# A minibinder at the strand edge of a bacterial copper-binding protein

## The starting complex

The starting design was a 92-residue minibinder that lay against a copper-binding protein from a Betaproteobacteria bacterium, holding it with one strand and one helix. All structures and binding outcomes described here were computed, not measured.

Target sequence: MEMKGVGADKKSEAQSHKGIGTVKKIDPASGKVTIAHGPIATMKWPAMNMTFTVKDKALLGKFSQDKKVEFEFVEQGSDYLITSVK

Starting binder: GSVEFREDPGGTMYVYVRLPNGQEFEMNVFPEDDERAKAIYRFLFREYLKLVRENRKNPSPEIRRLIRRFEELFRRMERRFPGIDFEEVLNQ

In silico complex, binder last:
Amino acid sequence: MEMKGVGADKKSEAQSHKGIGTVKKIDPASGKVTIAHGPIATMKWPAMNMTFTVKDKALLGKFSQDKKVEFEFVEQGSDYLITSVK
Amino acid sequence: GSVEFREDPGGTMYVYVRLPNGQEFEMNVFPEDDERAKAIYRFLFREYLKLVRENRKNPSPEIRRLIRRFEELFRRMERRFPGIDFEEVLNQ
Repeated sequence: MEMKGVGADKKSEAQSHKGIGTVKKIDPASGKVTIAHGPIATMKWPAMNMTFTVKDKALLGKFSQDKKVEFEFVEQGSDYLITSVK
Repeated sequence: GSVEFREDPGGTMYVYVRLPNGQEFEMNVFPEDDERAKAIYRFLFREYLKLVRENRKNPSPEIRRLIRRFEELFRRMERRFPGIDFEEVLNQ
């Protein structure tokens, strides 16, 4: 199953993680959103205030100060990129 | 980049970190709960290792200063939580 093995090697792309928190700060110029989030078990992260990157401008528009959000992100290099929010 | 310590009345110590890529995080590094202290140390050590790897690839005085600041932070946590075996925490 050579095609299956090649597809498995695409795991170099980041795993998705889920978080819940409150938006503390939005910087539209840099696309950065600071979220006070609870623990994130899949990352083994404690609760903290953390800056995430939102590259999609439409997605960035869904964040507002003090809004409680459920979000998904991936780790890409040293960045944590939000991929969805509700 | 920077690593700043701010000690508040009541014995909490907040750390504020700004990394060279603009990422920031902030947390109380002196929680009352040992399990929370373990989770915090693990998170910080993972971020620290990213800096160590980057400095090996592209040596930088800025990154080396950040590395030294993280190492001071670890020493402060180790002194604050002498009953926690942080080496064991990192091996899990």

In the binder's strand 3, Glu24 and Glu26 paired through their backbones with target Thr51 and Asn49, while Phe25 and Met27 rested on target Met50 and Met48. The binder's helix 1 covered the target loop from Lys44 to Pro46, then reached target Glu75 and Tyr80 with charged side chains. In each round, a script applied one or two substitutions to the best design so far, called the incumbent.

## Strand 3 and helix 1

Round 1 combined p.Gln23Met and p.Phe43Tyr. Binder Gln23 had lain against target Met50 and Tyr80, and binder Phe43 against target Trp45, Met48 and Met50. The prediction was that this variant should bind about as well as the incumbent, which stayed. Met23 touched only Tyr80, Tyr43 kept all three partners, and binder Arg36 gained a hydrogen bond to the backbone of target Ala47. The hydrophobic patch apparently had room for an added hydroxyl.

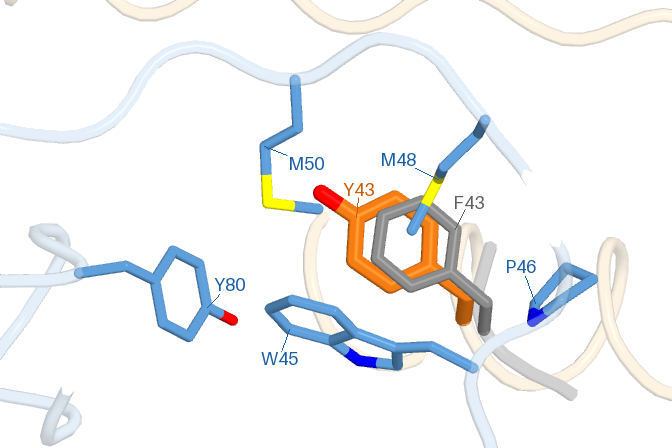
The p.Phe43Tyr substitution beside target Trp45, Pro46, Met48, Met50 and Tyr80, with the old side chain gray, the new one orange and target residues blue. Dashes in these pictures mark polar contacts in a single prediction; the description keeps to bonds found in a majority of the models.

Round 2 introduced p.Glu54Gln at a helix 1 position with no stable target contact. The binder bearing it was predicted to perform like the incumbent and was set aside. Gln54 found no partner either, so the charge probably mattered little.

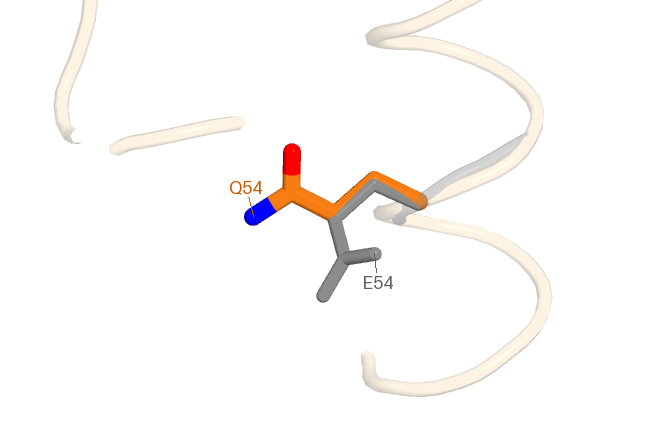
The p.Glu54Gln substitution, with the old binder laid onto the new pose and no target residue near enough to draw.

Round 3 tested p.Gln23Asn, shortening the side chain that lay on target Met50 and Tyr80. The computed verdict was improved binding, and the variant became the incumbent. Asn23 hydrogen-bonded to target Lys32, Asp79 and the backbone of Ser78, and sat against Thr51. The shorter amide, able both to donate and to accept hydrogen bonds, plausibly fitted well among these polar groups.

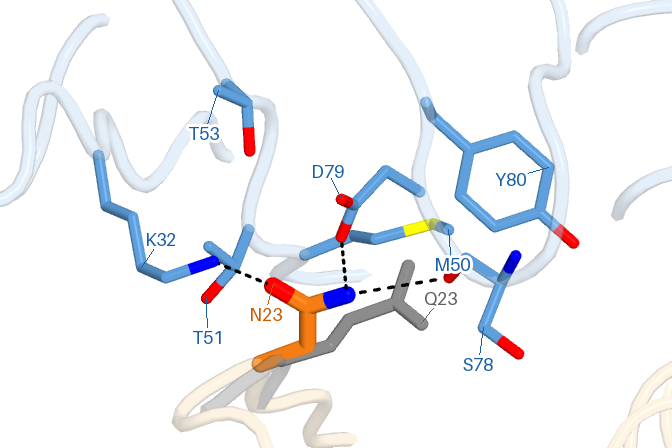
The p.Gln23Asn substitution among target Lys32, Met50, Thr51, Thr53, Ser78, Asp79 and Tyr80.

Round 4 made p.Ile40Val, where helix 1 met target Pro46. By the prediction, this variant should bind more tightly than the incumbent, and it was carried forward. Val40 still touched Pro46, and binder Met27 now reached it too. Removing one carbon may have let the surfaces settle together, though the contacts gave only a partial explanation.

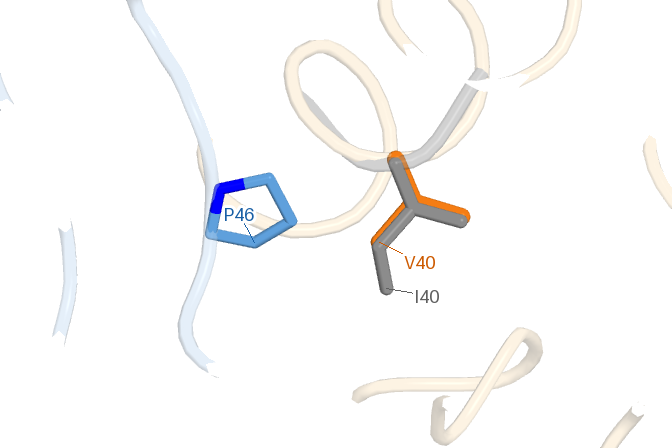
The p.Ile40Val substitution next to target Pro46.

## The periphery and the contact face

Round 5 paired p.Asn58Arg, in a loop, with p.Glu78Lys, in helix 2. Neither original residue held a lasting contact with the target. The binder bearing both matched the incumbent in the model and was not retained. The new positive side chains also lacked partners, presumably lying too far away to matter.

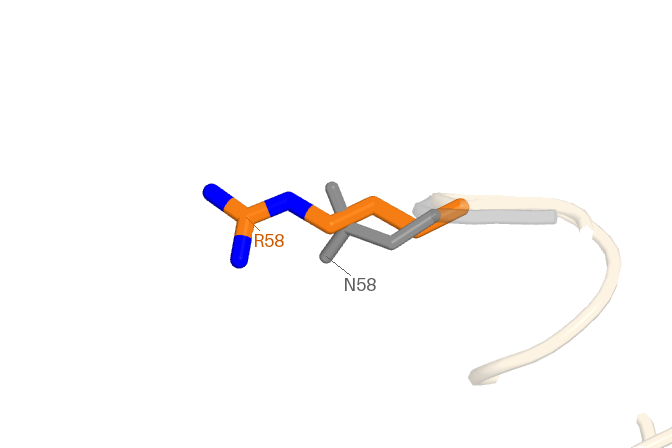
The p.Asn58Arg substitution, with no target residue close enough to show.

Round 6 applied p.Gly10Tyr to another loop residue that did not engage the target. The predicted verdict was unchanged binding, so the glycine remained. Tyr10 made no stable contact, and an aromatic ring with nothing to cover would be expected to add little.

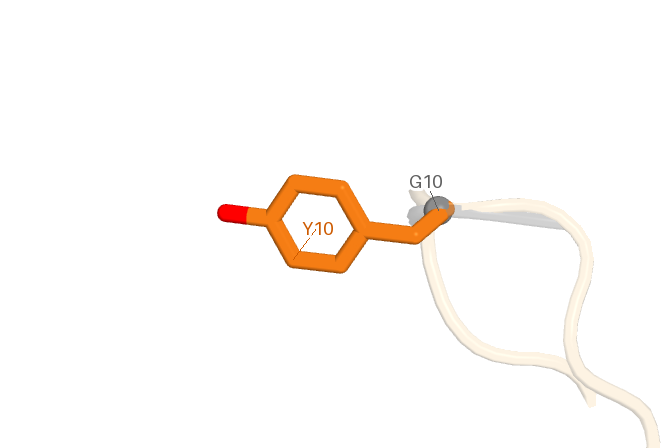
The p.Gly10Tyr substitution, with no target residue within drawing range.

Round 7 joined p.Asn23Glu to p.Phe43Trp. Binder Asn23 had bonded to target Lys32 and Asp79 and touched Thr51, while Phe43 had covered target Trp45, Met48 and Met50. According to the calculation, this variant should bind far less tightly than the incumbent, and it was discarded. No reliable arrangement of the complex emerged. Glutamate might have been repelled by Asp79, or tryptophan might have overfilled the patch, but the two effects could not be separated.

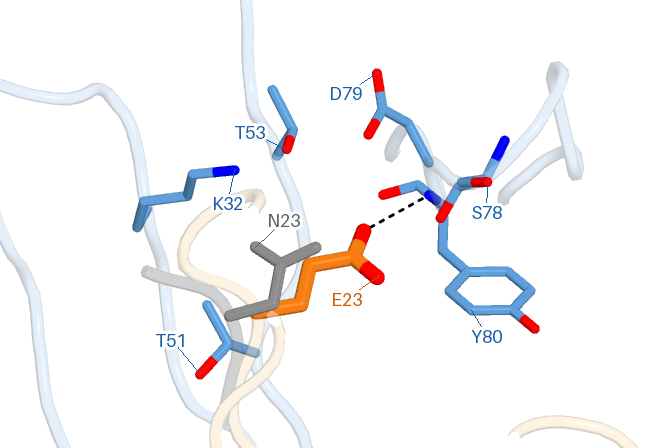
The p.Asn23Glu substitution with target Lys32, Thr51, Thr53, Ser78, Asp79 and Tyr80.

Round 8 combined p.Leu49Met with p.Glu54Gln, at two helix 1 positions lacking regular target contacts. The binder bearing them was predicted to perform like the incumbent, which was kept. Neither new side chain engaged the target. Binder Glu26 gained a hydrogen bond to target Asn49, without evident benefit.

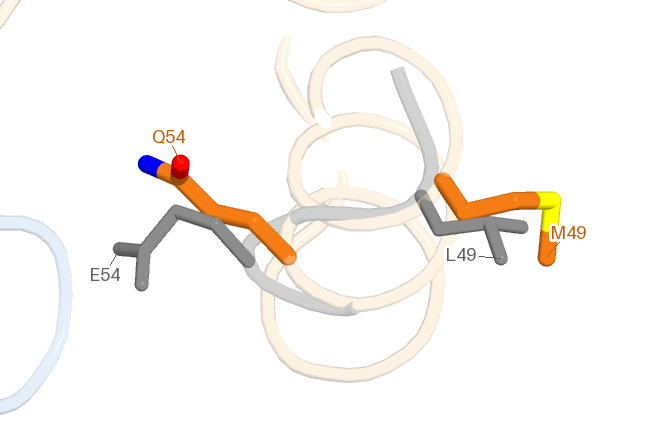
The p.Leu49Met and p.Glu54Gln substitutions, with no target residue near enough to appear.

Round 9 brought together p.Ala39Trp and p.Lys50Phe. Binder Ala39 had rested on target Pro46, and binder Lys50 had formed a salt bridge with target Glu75 and a hydrogen bond to Tyr80. The computed verdict was greatly reduced binding, and the pair was rejected. The model could not place this binder with confidence. Tryptophan may have been too bulky against Pro46, and phenylalanine could supply neither of the lysine's polar bonds, but neither substitution was tested alone.

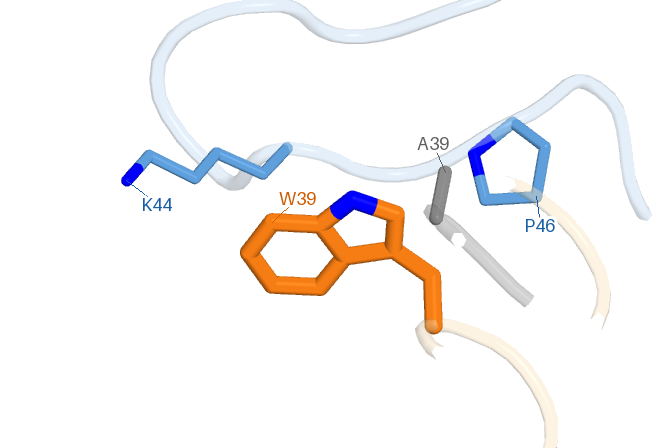
The p.Ala39Trp substitution with target Lys44 and Pro46.

## The paired backbone and the helical surface

Round 10 placed p.Glu24Pro in strand 3. Binder Glu24 had made a salt bridge with target Lys25 and used its backbone to hydrogen-bond with Thr51. The model indicated that this variant should bind less tightly than the incumbent, so it was dropped. Pro24 touched Thr51 and kept the backbone pairing, but lost the other hydrogen bond and the salt bridge. Binder Asn23 also released target Lys32, bonding to Thr53 and the backbones of Thr51 and Tyr80. Proline has neither a charge nor an amide hydrogen, which probably made it a poor fit for this strand edge.

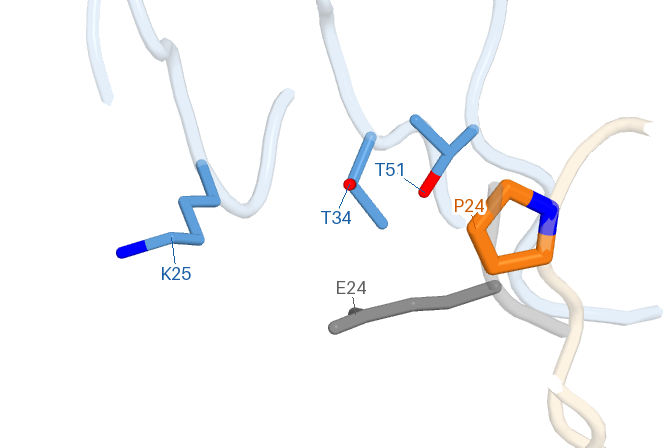
The p.Glu24Pro substitution beside target Lys25, Thr34 and Thr51.

Round 11 examined p.Leu49Met alone, the binder's leucine having no steady partner on the target. The binder bearing it was computed to be on a par with the incumbent and went no further. The methionine likewise stayed clear, consistent with round 8.

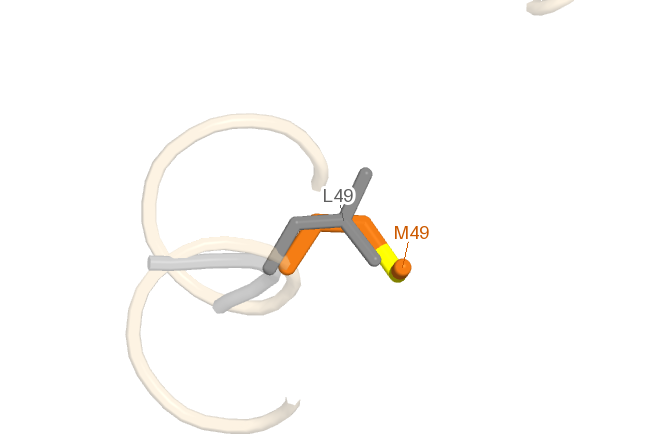
The p.Leu49Met substitution, with no target residue close enough to draw.

Round 12 coupled p.Val40Met with p.Phe43Leu. Binder Val40 had touched target Pro46, and Phe43 had spanned target Trp45, Met48 and Met50. The predicted verdict was unchanged binding, and the incumbent stood. Met40 only grazed Pro46, binder Met27 lost it, and Leu43 no longer reached Met50. However, binder Phe25 gained target Met48 and binder Arg36 bonded to the backbone of target Ala47, perhaps in compensation. Binder Arg42 also approached the similarly charged target Lys44.

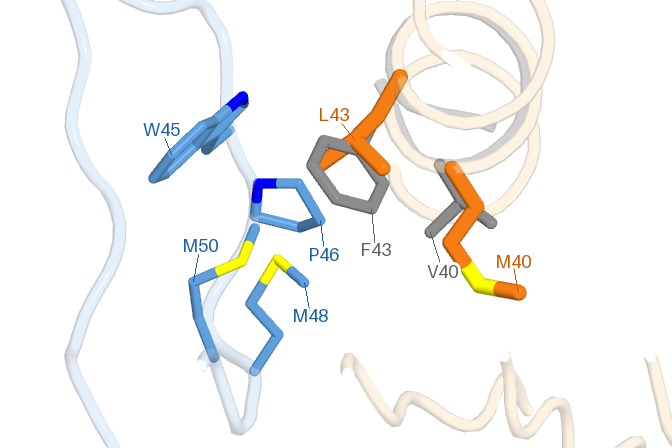
The p.Phe43Leu and p.Val40Met substitutions against target Trp45, Pro46, Met48 and Met50.

Round 13 tested p.Glu47Leu, replacing a helix residue that hydrogen-bonded to target Tyr80. In the prediction, this variant should bind as well as the incumbent, and it was not adopted. Leu47 had no lasting contact, binder Met27 left target Pro46, and Phe43 left target Met50, while Glu26 gained a bond to target Asn49. The glutamate's hydrogen bond therefore seemed dispensable.

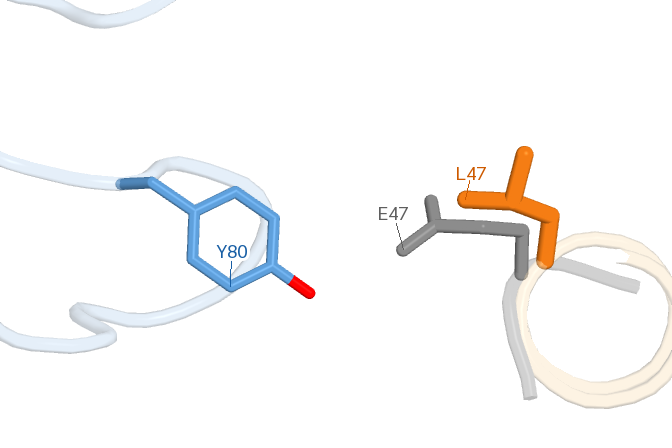
The p.Glu47Leu substitution near target Tyr80.

## Binder loops and the surroundings of target Tyr80

Round 14 combined p.Asp33Ser, in a loop, with p.Tyr48Met, in helix 1. Neither binder residue had been in steady contact with the target. The binder bearing both was predicted to outperform the incumbent and replaced it. The new residues made no stable contacts either, but binder Arg36 and Arg42 bonded to the backbones of target Ala47 and Met43, respectively. Arg42 also lay near the positive charge of target Lys44, and binder Met27 lost Pro46. A subtle repositioning of helix 1 was one possible cause, and neither substitution could be credited individually.

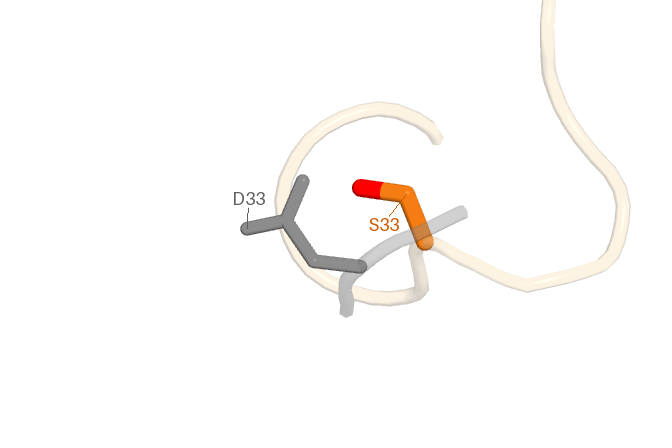
The p.Asp33Ser substitution, with no target residue near enough to show.

Round 15 restored the starting residue with p.Asn23Gln. Binder Asn23 had touched target Thr51 and bonded to Lys32, Asp79 and the Ser78 backbone. The computed verdict was unchanged binding, and asparagine stayed. Gln23 kept only the bond to Ser78. The contacts did not explain this tolerance, and the advantage seen in round 3 may have depended on the rest of the binder.

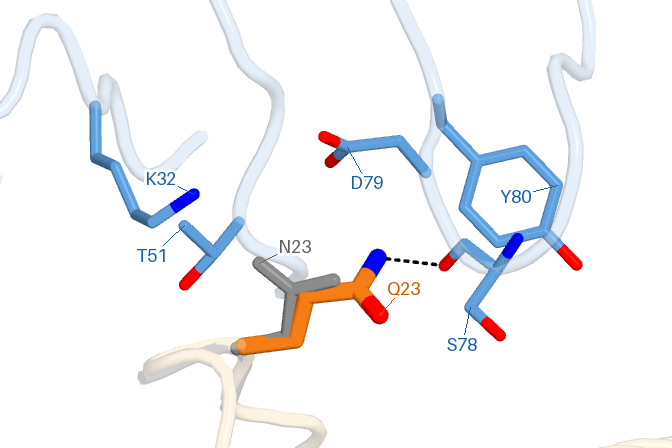
The p.Asn23Gln substitution among target Lys32, Thr51, Ser78, Asp79 and Tyr80.

Round 16 made p.Gln92Asp at the binder's C terminus, which only brushed target Lys44. This variant should, by calculation, bind as well as the incumbent, and it was left aside. Asp92 remained at the same margin, and a loose chain end was probably ill placed to hold a salt bridge.

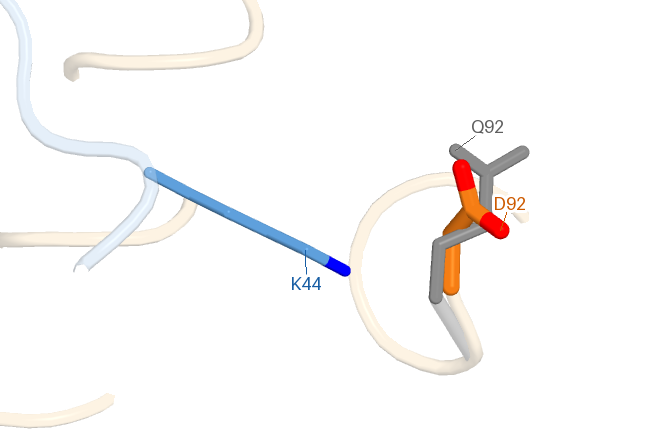
The p.Gln92Asp substitution near target Lys44.

Round 17 paired p.Asn23Gln with p.Glu47Pro. Binder Asn23 had held its contacts with target Lys32, Thr51, Ser78 and Asp79, while Glu47 had both bonded to and rested on target Tyr80. The binder bearing this pair was predicted to underperform the incumbent and was rejected. Gln23 touched only Tyr80, Pro47 had no stable partner, and binder Arg42 lost target Met43 and Lys44. Since Gln23 alone had been neutral, as had Leu47 earlier, distortion of helix 1 by proline was the likeliest cause.

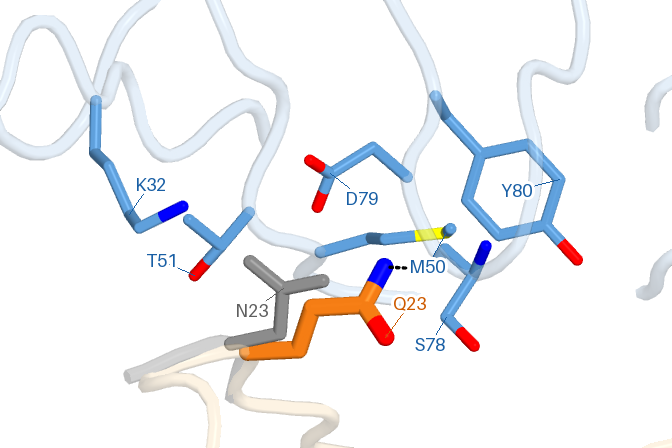
The p.Asn23Gln substitution with target Lys32, Met50, Thr51, Ser78, Asp79 and Tyr80.

## The interface as a whole

The best design was the incumbent from round 14, carrying p.Gln23Asn, p.Asp33Ser, p.Ile40Val and p.Tyr48Met. It had a confidently modelled interface and was predicted to bind far better than the start.

Final binder: GSVEFREDPGGTMYVYVRLPNGNEFEMNVFPESDERAKAVYRFLFREMLKLVRENRKNPSPEIRRLIRRFEELFRRMERRFPGIDFEEVLNQ

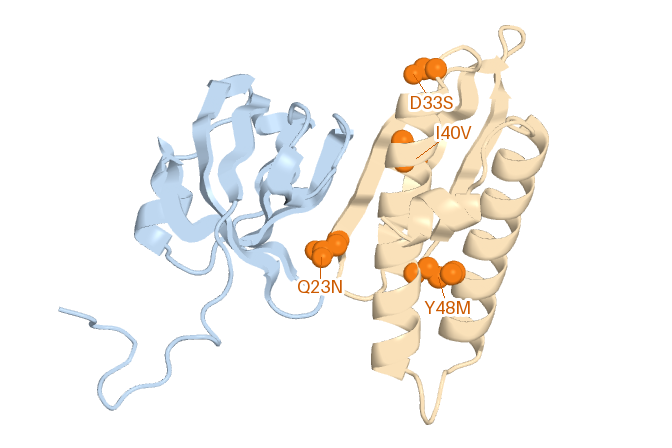
The final complex, with the target pale blue, the binder pale orange and side chains that differ from the start as orange spheres.

The predictions favored a binder that paired strand 3 with target Asn49 and Thr51, with glutamate at position 24 facing target Lys25. Position 23 suited a neutral amide: asparagine made the fullest set of bonds, although glutamine matched it in the final background. Binder Phe25, Met27 and Phe43 covered the hydrophobic patch of target Trp45, Met48 and Met50, and tyrosine or leucine at 43 was tolerated in paired substitutions. Small nonpolar residues, Ala39 and Val40, suited target Pro46. At the rim, binder Arg36 and Arg42 bonded to target backbone, and Lys50 engaged target Glu75 and Tyr80.

The predictions argued against proline at binder position 24 and probably at 47. They strongly disfavored Glu23 with Trp43, and Trp39 with Phe50, each judged only as a pair. Substitutions away from the contact face were mostly neutral, but the combination of Ser33 and Met48 in the binder suggested that such positions could still improve the modelled fit.